The target is a NUDIX hydrolase from Streptomyces.

Target sequence: MTATPETDLKPLAPLARTIAETVRDTPIRLGSPEGAADLVATLTVKVAAYVGHELGPDAKVLGEVQAERDRQDAKWGEQNHPNGTGLNYQRHLADEERAACDAAFRNGRGTWRHVLAEEVAEANAESDPMKLRAELVQVAAVAVNWIGAIDRSQA

Starting nanobody sequence: QVQLVETGGGLVQPGGSLRLSCTASGFPISDSSMNWVRQAPGKGLEWLSGIGAYSGKSSYADSVKGRFTISRDNAKNTLYLQMNSLQPDDTAVYFCARKGFSALLLWFGGFDYWGQGTQVTVSS

Computed backbone of the complex, before any changes:
């Protein structure tokens, strides 16, 4: 995509500076396969870090989640299991967890544990695969959000 | 220390009734979702009924709806299961179980404490 009048390139200035500084500061033997590979690896790390910061506050955490998924696949390969959700007791427990979470926040005692537990219980209660999929996205989003909150409290 | 103790099991004829009790110690029964689960010989666990602490709802599995009634007496810290119209297929060990805060353990159903169970046998 060529730049248009609406495309502002100022947000890319930090990336351009990072690339220029990396090339300046990294001792690289250009003209050899080893040197070219070193430059590519170094720039790949720097560009990924820049893109991670620019994709939003969750980009770093989502990258960590992807790395964990990669480790799981390397260890166990592709896994396929029945869902195991949508049973009467699971729906009963979801109603109770929803009510408990609502009460906790209404009384000023709500916690991240309440939020995650409620989302997990709602996923367990869902028998429709497409609705289950949506609930699992919400479960993942709560976990990501909670990790972000932990990171902010330790900064 | 949390404990759940079931009593009231025994031998009953088909069509008969029993009331099971589950006395809790270490926590107020009114603060937790309490449940009844049974295990017939050689079979897996079957959830029967639950009474919510926050939702105010009592729920039943289809296999027992209309025949079983869950209730509690907060002053006695005791959960009850009134079982009517019992049939041989109701023969099982009956457990009370407390819903736990560890609902994050997806494969374990979310119950953190169980009683040791009481045997109900429905036989001529």
């Amino acid at each position: 995509m060529t730049a248009t009048p609406e495309t502002d390139l100022k947000p890319l200035a930090p990336l351009a500076r990072t690339i220029a500084e990396t090339v300046r500061d990294t001792p690289i033997r250009l003209g050899s396969p080893e040197g070219a590979a070193d430059l590519v690896a170094t720039l790949t790390v720097k560009v990924a870090a820049y893109v991670g910061h620019e994709l939003g506050p969750d980009a770093k955490v989502l990258g960590e989640v992807q790395a964990e998924r990669d480790r799981q696949d390397a260890k166990w390969g592709e896994q396929n299991h029945p869902n195991g959700t949508g049973l009467n007791y699971q729906r009963h427990l979801a109603d109770e967890e929803r009510a408990a979470c609502d009460a906790a926040f209404r009384n000023g005692r709500g916690t991240w544990r309440h939020v995650l537990a409620e989302e997990v219980a709602e996923a367990n209660a869902e028998s429709d695969p497409m609705k289950l999929r949506a609930e699992l996205v919400q479960v993942a989003a709560v976990a990501v959000n909670w990790i972000g909150a932990i990171d902010r409290s330790q900064a | 220390q949390v404990q759940l103790v079931e009593t009231g099991g025994g031998l009953v004829q088909p069509g008969g009734s029993l009331r099971l009790s589950c006395t809790a110690s270490g926590f107020p029964i009114s603060d937790s979702s309490m449940n009844w689960v049974r295990q017939a010989p050689g079979k897996g666990l079957e959830w029967l009924s639950g009474i919510g602490a926050y939702s105010g709802k009592s729920s039943y599995a289809d296999s027992v709806k209309g025949r079983f009634t869950i209730s509690r007496d907060n002053a006695k810290n005791t959960l009850y299961l009134q079982m009517n119209s019992l049939q041989p297929d109701d023969t099982a060990v009956y457990f009370c179980a407390r819903k736990g805060f560890s609902a994050l353990l997806l494969w374990f159903g979310g119950f953190d404490y169980w009683g040791q169970g009481t045997q109900v046998t429905v036989s001529s």

All the structures and binding effects described here come from computation, and none has been measured.

What happens when F101Y+A103S adds two hydroxyl groups to the binder's CDR3 loop? The variant is predicted to bind worse, so the starting design remains the parent sequence. With residues numbered sequentially along each chain, the binder's Phe101 only grazes the target's Arg113, and its Ala103 only grazes Val120. The variant cannot be placed reliably on the target, and those faint contacts do not explain the loss.

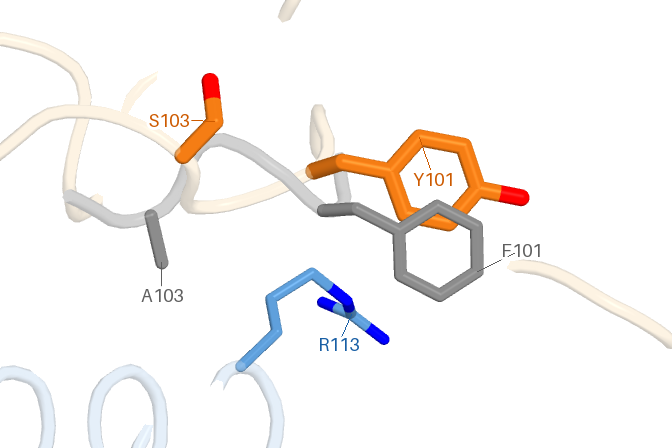
F101Y+A103S near the target's Arg113, with old side chains in gray, new ones in orange and target residues in blue. Dashes in these pictures mark polar contacts in a single prediction; only those that persist from model to model count as bonds in the text.

How does Y54F+L106A+F111W, spanning CDR2 and CDR3, compare? It is predicted to bind much worse and is dropped. In the parent sequence, the binder's Tyr54 lies against Glu96, Ala99, Ala100 and Ala103 of a target helix, and its Phe111 rests on the target's Leu93. A bulkier tryptophan may fit poorly there, but without a dependable model of the complex no single change can be blamed.

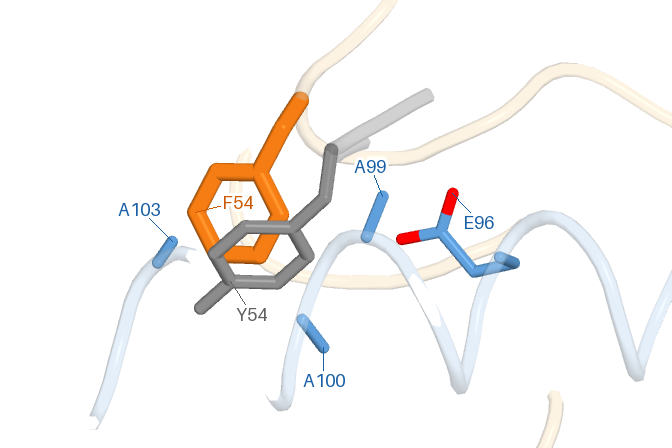
Y54F beside the target's Glu96, Ala99, Ala100 and Ala103.

What does A53F+F101Y+S102G do in the same two loops? This step is predicted to bind better and becomes the parent sequence. Phe53 keeps alanine's backbone hydrogen bond to the target's Glu96. Where Phe101 hardly reached the target, Tyr101 hydrogen-bonds to Glu96, packs against Glu96 and Ala100, and makes a backbone hydrogen bond with Arg113. Gly102 replaces a serine with no lasting contact and forms backbone hydrogen bonds with the target's Glu97 and Arg113. Elsewhere, the binder's Tyr60 and Asp62 gain hydrogen bonds to Asn88, and its Leu104 settles against Ala117.

A tyrosine hydroxyl suits a carboxylate, and glycine may let the loop bend closer. Since F101Y also appeared in the first step, its value probably depends on its neighbors.

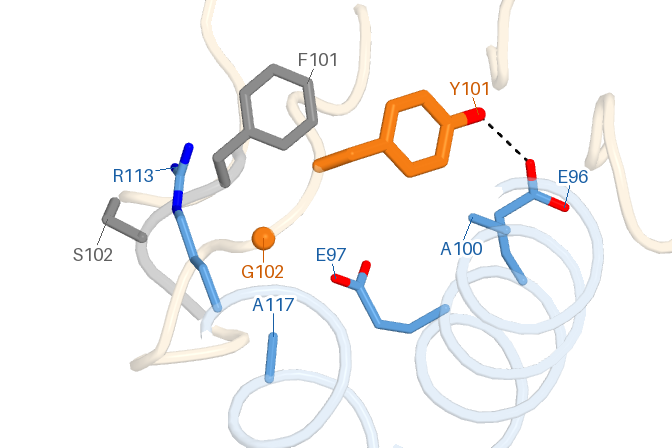
F101Y+S102G with the target's Glu96, Glu97, Ala100, Arg113 and Ala117.

Where does S59P+A103Y+L106I take this design? The result is predicted to bind much worse and is set aside. Ser59, in CDR2, packs against the target's His92 and hydrogen-bonds to it, whereas the binder's Ala103 and Leu106 only brush the surface. Proline lacks the hydroxyl and constrains the backbone, a plausible cost, though no reliable bound structure emerges to confirm it.

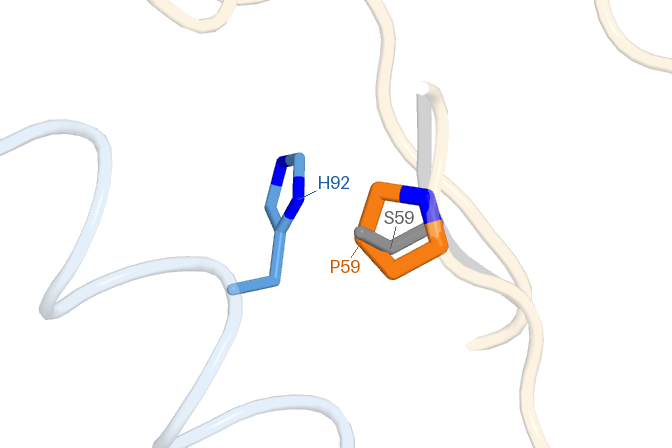
S59P next to the target's His92.

What follows from K99Y+L106P+W107Y, all within CDR3? The new sequence is predicted to bind better, and all three changes carry forward. Lys99 formed a salt bridge with the target's Glu97 and lay against Leu93 and Glu96. Tyr99 instead hydrogen-bonds to Glu97 and packs against both it and Leu93. Pro106 gives up leucine's faint contacts, and Tyr107 skims the target's Tyr89 as tryptophan did. An aromatic ring with a polar tip seems suited to a patch where leucine meets glutamate, although this step does not isolate it.

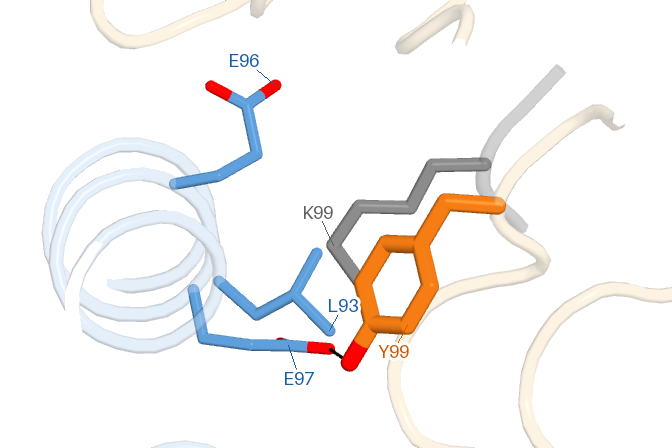
K99Y among the target's Leu93, Glu96 and Glu97.

Does P28I+F53G+G102I, with a change in each CDR, make a difference? It is predicted to bind about as well, and the parent sequence stays. Binder position 28 makes no lasting contact either way, and Gly53 retains the backbone hydrogen bond to the target's Glu96, so that bond needs no ring. Ile102 loses glycine's backbone bond to Glu97. New packing of the binder's Tyr101 on Glu97 and its Ala103 on Ala121 may compensate.

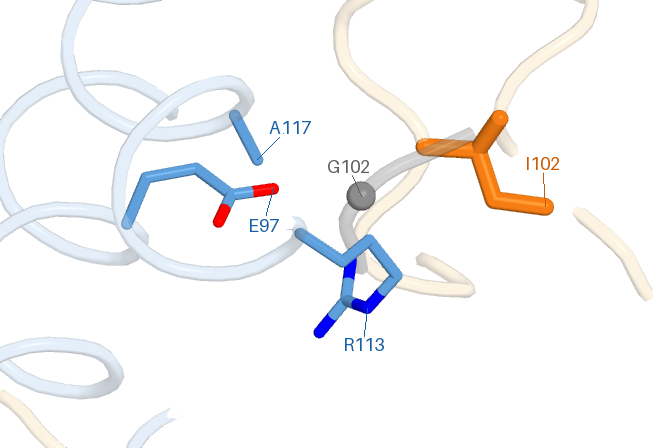
G102I with the target's Glu97, Arg113 and Ala117.

How does the binder respond to F53N+S55N+L104I? It is predicted to bind much worse, and the changes are discarded. Both asparagines lose the hydrogen bonds that Phe53 and Ser55 made with the target's Glu96. The binder's Ser33 and Tyr54 also lose their hold on that glutamate, although Gly52 gains a backbone bond to it. In CDR3, Ile104 keeps leucine's packing on the target's Ala117 and Val120 but not Leu116. The loosened grip around Glu96 is the likeliest cause.

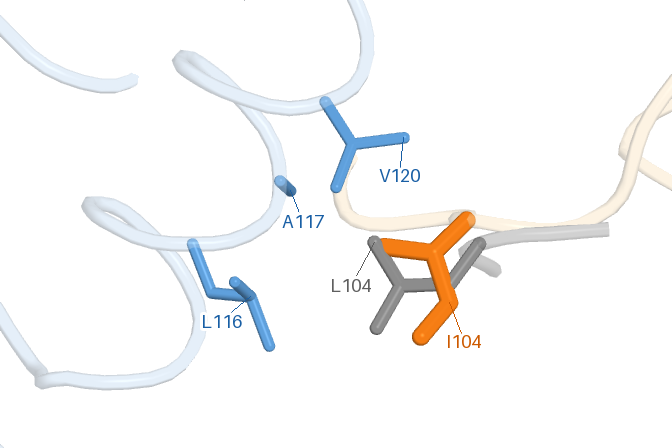
L104I beside the target's Leu116, Ala117 and Val120.

What if F108P+G109F moves a phenylalanine one place along CDR3? This variant is predicted to bind better and takes over as the parent sequence. Neither position had a lasting target contact, and Pro108 still has none, but Phe109 now lies against the target's Tyr89. Packing on the target's Val120 passes from the binder's Leu104 to its Ala103. The new aromatic pairing probably helps, and proline may stiffen the loop, but their contributions cannot be separated.

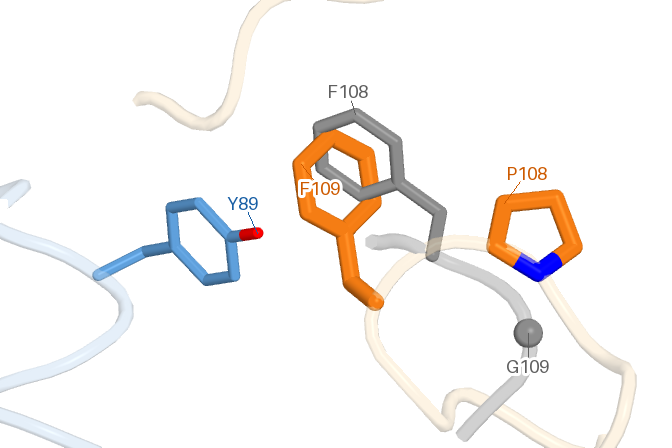
F108P+G109F near the target's Tyr89.

What comes of F53G+G102F+A103G? The combination is predicted to bind worse and is not kept. Gly53 and Phe102 preserve the backbone hydrogen bonds to the target's Glu96 and Glu97, and the new ring adds packing on Arg113, His114 and Ala117. The binder's Ser33 also gains a hydrogen bond to His92, while Gly103 loses alanine's packing on Val120. The contacts alone do not explain the result, though two new glycines may make the loops costlier to order.

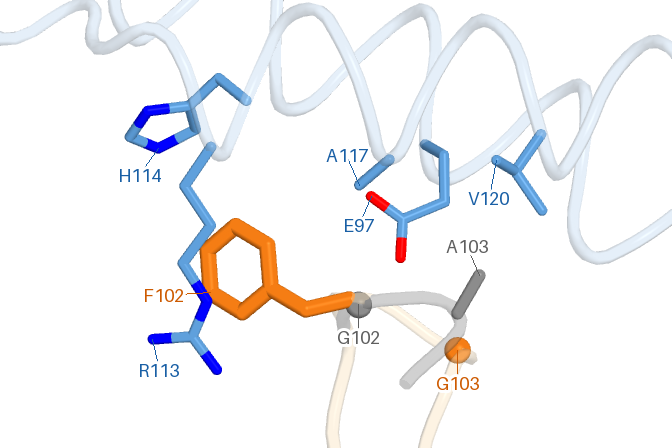
G102F+A103G with the target's Glu97, Arg113, His114, Ala117 and Val120.

How does S33H+G52Y+F53L fare in CDR1 and CDR2? It is predicted to bind much worse, leaving the parent sequence in place. The binder's Ser33 sits against the target's Glu96, Gly52 lightly touches His92 and Glu96, and Phe53 makes a backbone bond to Glu96. The variant has no trustworthy placement. Histidine and tyrosine may be too large for positions so close to the helix.

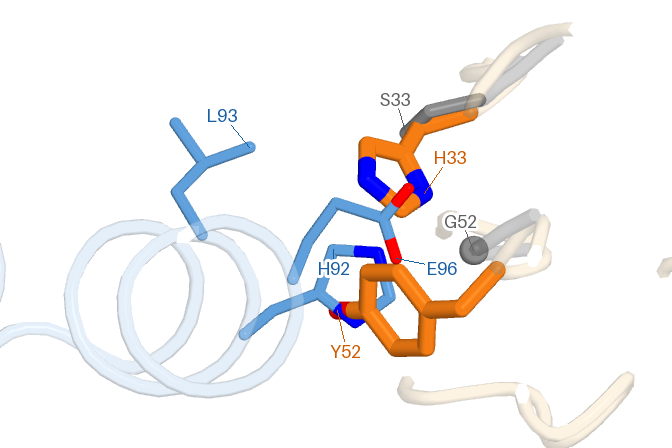
S33H+G52Y by the target's His92, Leu93 and Glu96.

And what about S33G+G50Y+Y101V? This step is predicted to bind much worse and goes no further. Glycine removes the Ser33 side chain next to the target's Glu96, and tyrosine adds bulk where Gly50 just reached His92. Valine cannot supply Tyr101's hydrogen bond to Glu96 and is unlikely to cover Glu96, Glu97 and Ala100 as the ring did. With the bound arrangement uncertain, any of these could matter.

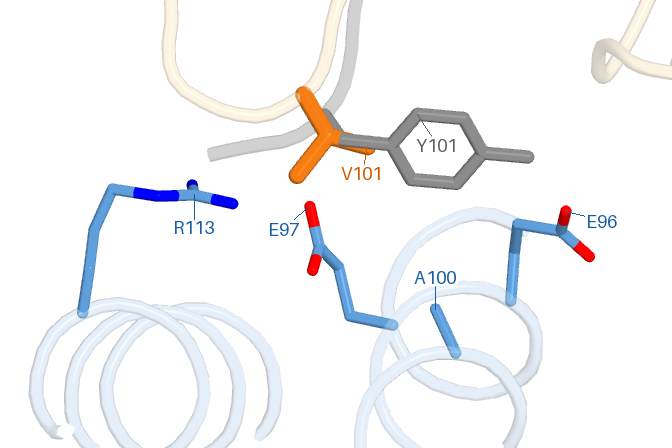
Y101V with the target's Glu96, Glu97, Ala100 and Arg113.

What is the effect of S33D+G52Y? The pair is predicted to bind much worse and is rejected. Aspartate brings a negative charge to where Ser33 met the target's acidic Glu96, and tyrosine again replaces Gly52 near His92. No reliable complex results, so repulsion and crowding are inferences. Both steps containing G52Y fare badly, but both also change Ser33.

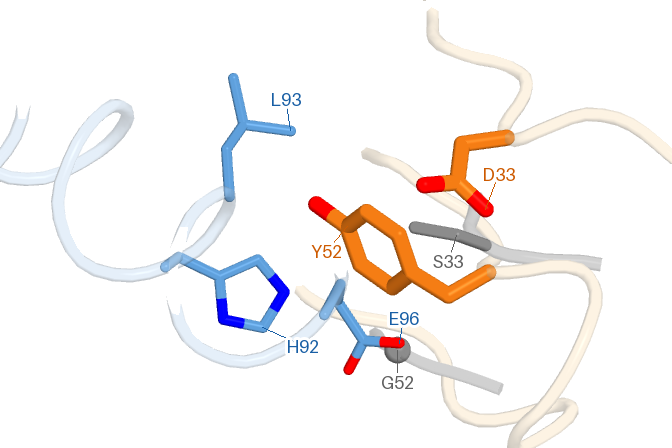
S33D+G52Y near the target's His92, Leu93 and Glu96.

How do the adjacent CDR2 changes Y54F+S55N play out? They give a variant that is predicted to bind worse, so the parent sequence stands. Phe54 keeps tyrosine's packing along the helix and its backbone bond to the target's Glu96. Asn55 keeps a backbone bond to Glu96 but loses serine's side-chain hydrogen bond, and the binder's Lys57 loses its packing and salt bridge with Asp95. This points toward S55N, although neither change is tested alone.

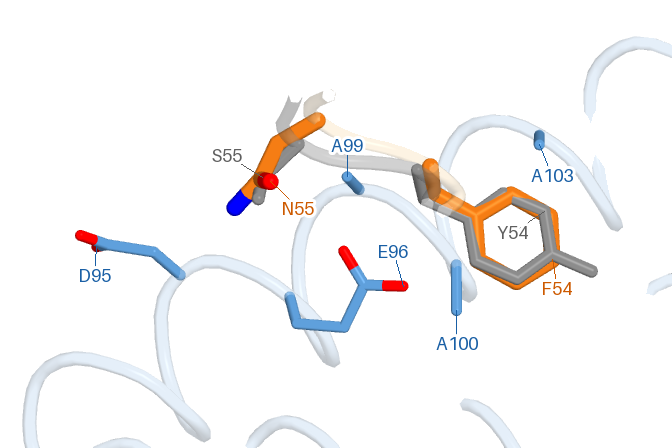
Y54F+S55N along the target's Asp95, Glu96, Ala99, Ala100 and Ala103.

What does Y99A+G102S mean for CDR3? The design is predicted to bind much worse, and neither change is retained. Ala99 loses all of tyrosine's contacts with the target's Leu93 and Glu97. Ser102 loses glycine's backbone bond to Glu97 and merely brushes Arg113. Between them, the binder's Tyr101 lets go of Glu96 and Ala100, which suggests that the loop shifts. Its new backbone bond to Arg113, and Leu104's renewed packing on the target's Val120, evidently do not compensate.

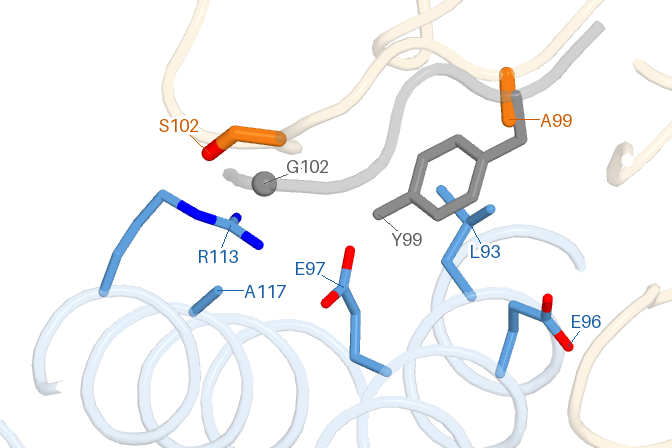
Y99A+G102S with the target's Leu93, Glu96, Glu97, Arg113 and Ala117.

What happens with F53P+K57L in CDR2? This pair is predicted to bind much worse and is left behind. Pro53 loses the backbone hydrogen bond to the target's Glu96, consistent with proline having no amide hydrogen to donate. Leu57 trades lysine's salt bridge with Asp95 for a glancing contact with His92. The binder's Tyr54 also stops packing on Glu96, and these losses appear to outweigh a new hydrogen bond from its Ser33 to His92.

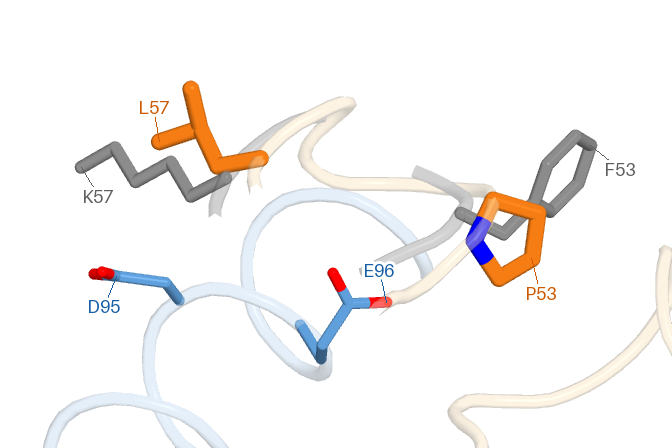
F53P+K57L beside the target's Asp95 and Glu96.

How does N35Y+G52N+Y99I, spread over all three CDRs, turn out? It is predicted to bind much worse and is not adopted. The binder's Asn35 and Gly52 both lie just within reach of the target's His92, so larger residues may crowd it. Isoleucine could suit the target's Leu93 but cannot replace Tyr99's hydrogen bond to Glu97. The modelled complex is too uncertain to distinguish these explanations.

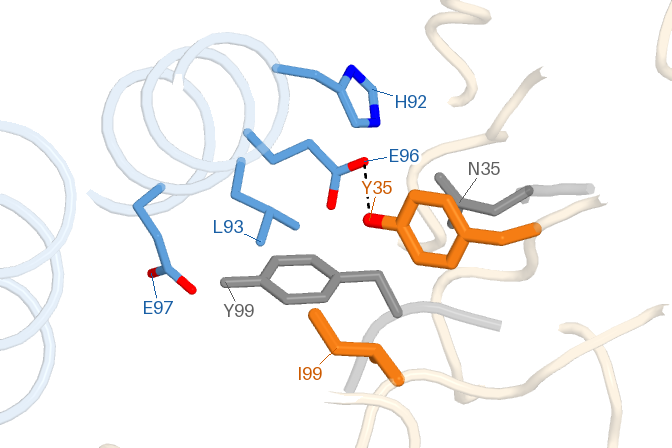
N35Y+Y99I with the target's His92, Leu93, Glu96 and Glu97.

What results from Y54W+S55G+G102P? The variant is predicted to bind much worse, and the parent sequence is unchanged. Tryptophan enlarges the ring lying on the target helix, glycine removes the Ser55 hydroxyl that bonds to the target's Glu96, and proline restricts the backbone where Gly102 bonds to Glu97. Each could be costly, but there is no convincing bound model to show which.

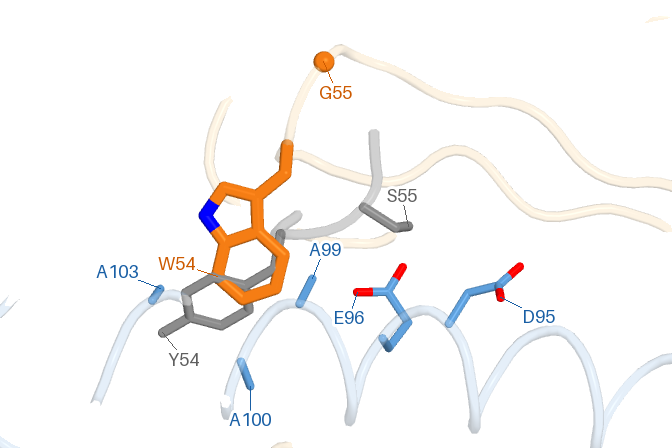
Y54W+S55G along the target's Asp95, Glu96, Ala99, Ala100 and Ala103.

The best design overall carries A53F+K99Y+F101Y+S102G+L106P+W107Y+F108P+G109F. It is predicted to bind much better than the start, with moderate confidence in its modelled interface.

Final sequence: QVQLVETGGGLVQPGGSLRLSCTASGFPISDSSMNWVRQAPGKGLEWLSGIGFYSGKSSYADSVKGRFTISRDNAKNTLYLQMNSLQPDDTAVYFCARYGYGALLPYPFGFDYWGQGTQVTVSS

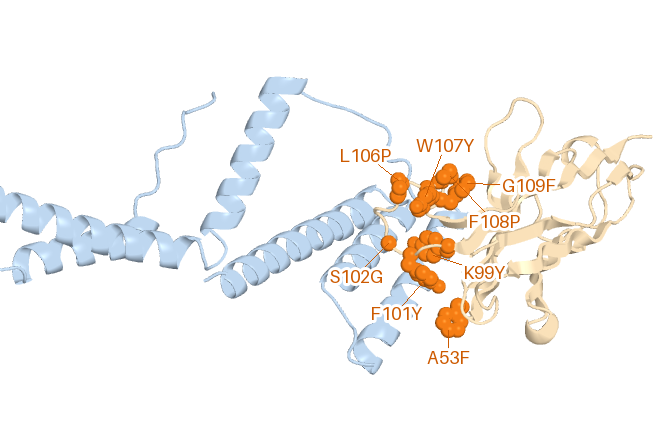
The whole final complex, with the target in pale blue, the binder in pale orange and side chains that differ from the start as orange spheres.

The predictions favor a binder that surrounds the target's Glu96 and Glu97 with hydrogen-bond donors and lays aromatic rings along their helix. In CDR2, that means backbone bonds from positions 53 to 55 to Glu96, a ring at 54, a small hydroxyl side chain at 55 and a positive charge at 57 facing Asp95. In CDR3, it means tyrosines at 99 and 101, which combine packing with hydrogen bonds. Glycine at 102, alanine at 103 and phenylalanine at 109 support them, though 102 tolerates isoleucine in one combination. The binder's Trp47 covers the target's Asn88, Tyr89 and His92, while its Ser59 and Asp62 supply hydrogen bonds to His92 and Asn88.

The predictions disfavor combinations that enlarge binder positions 33, 35, 50 or 52, put an acid at 33, place proline at 53, 59 or 102, replace Ser55, or swap the tyrosines at 99 and 101 for aliphatic residues. Because every step combines changes, these preferences are inferred for individual positions, and added contacts alone do not guarantee better predicted binding.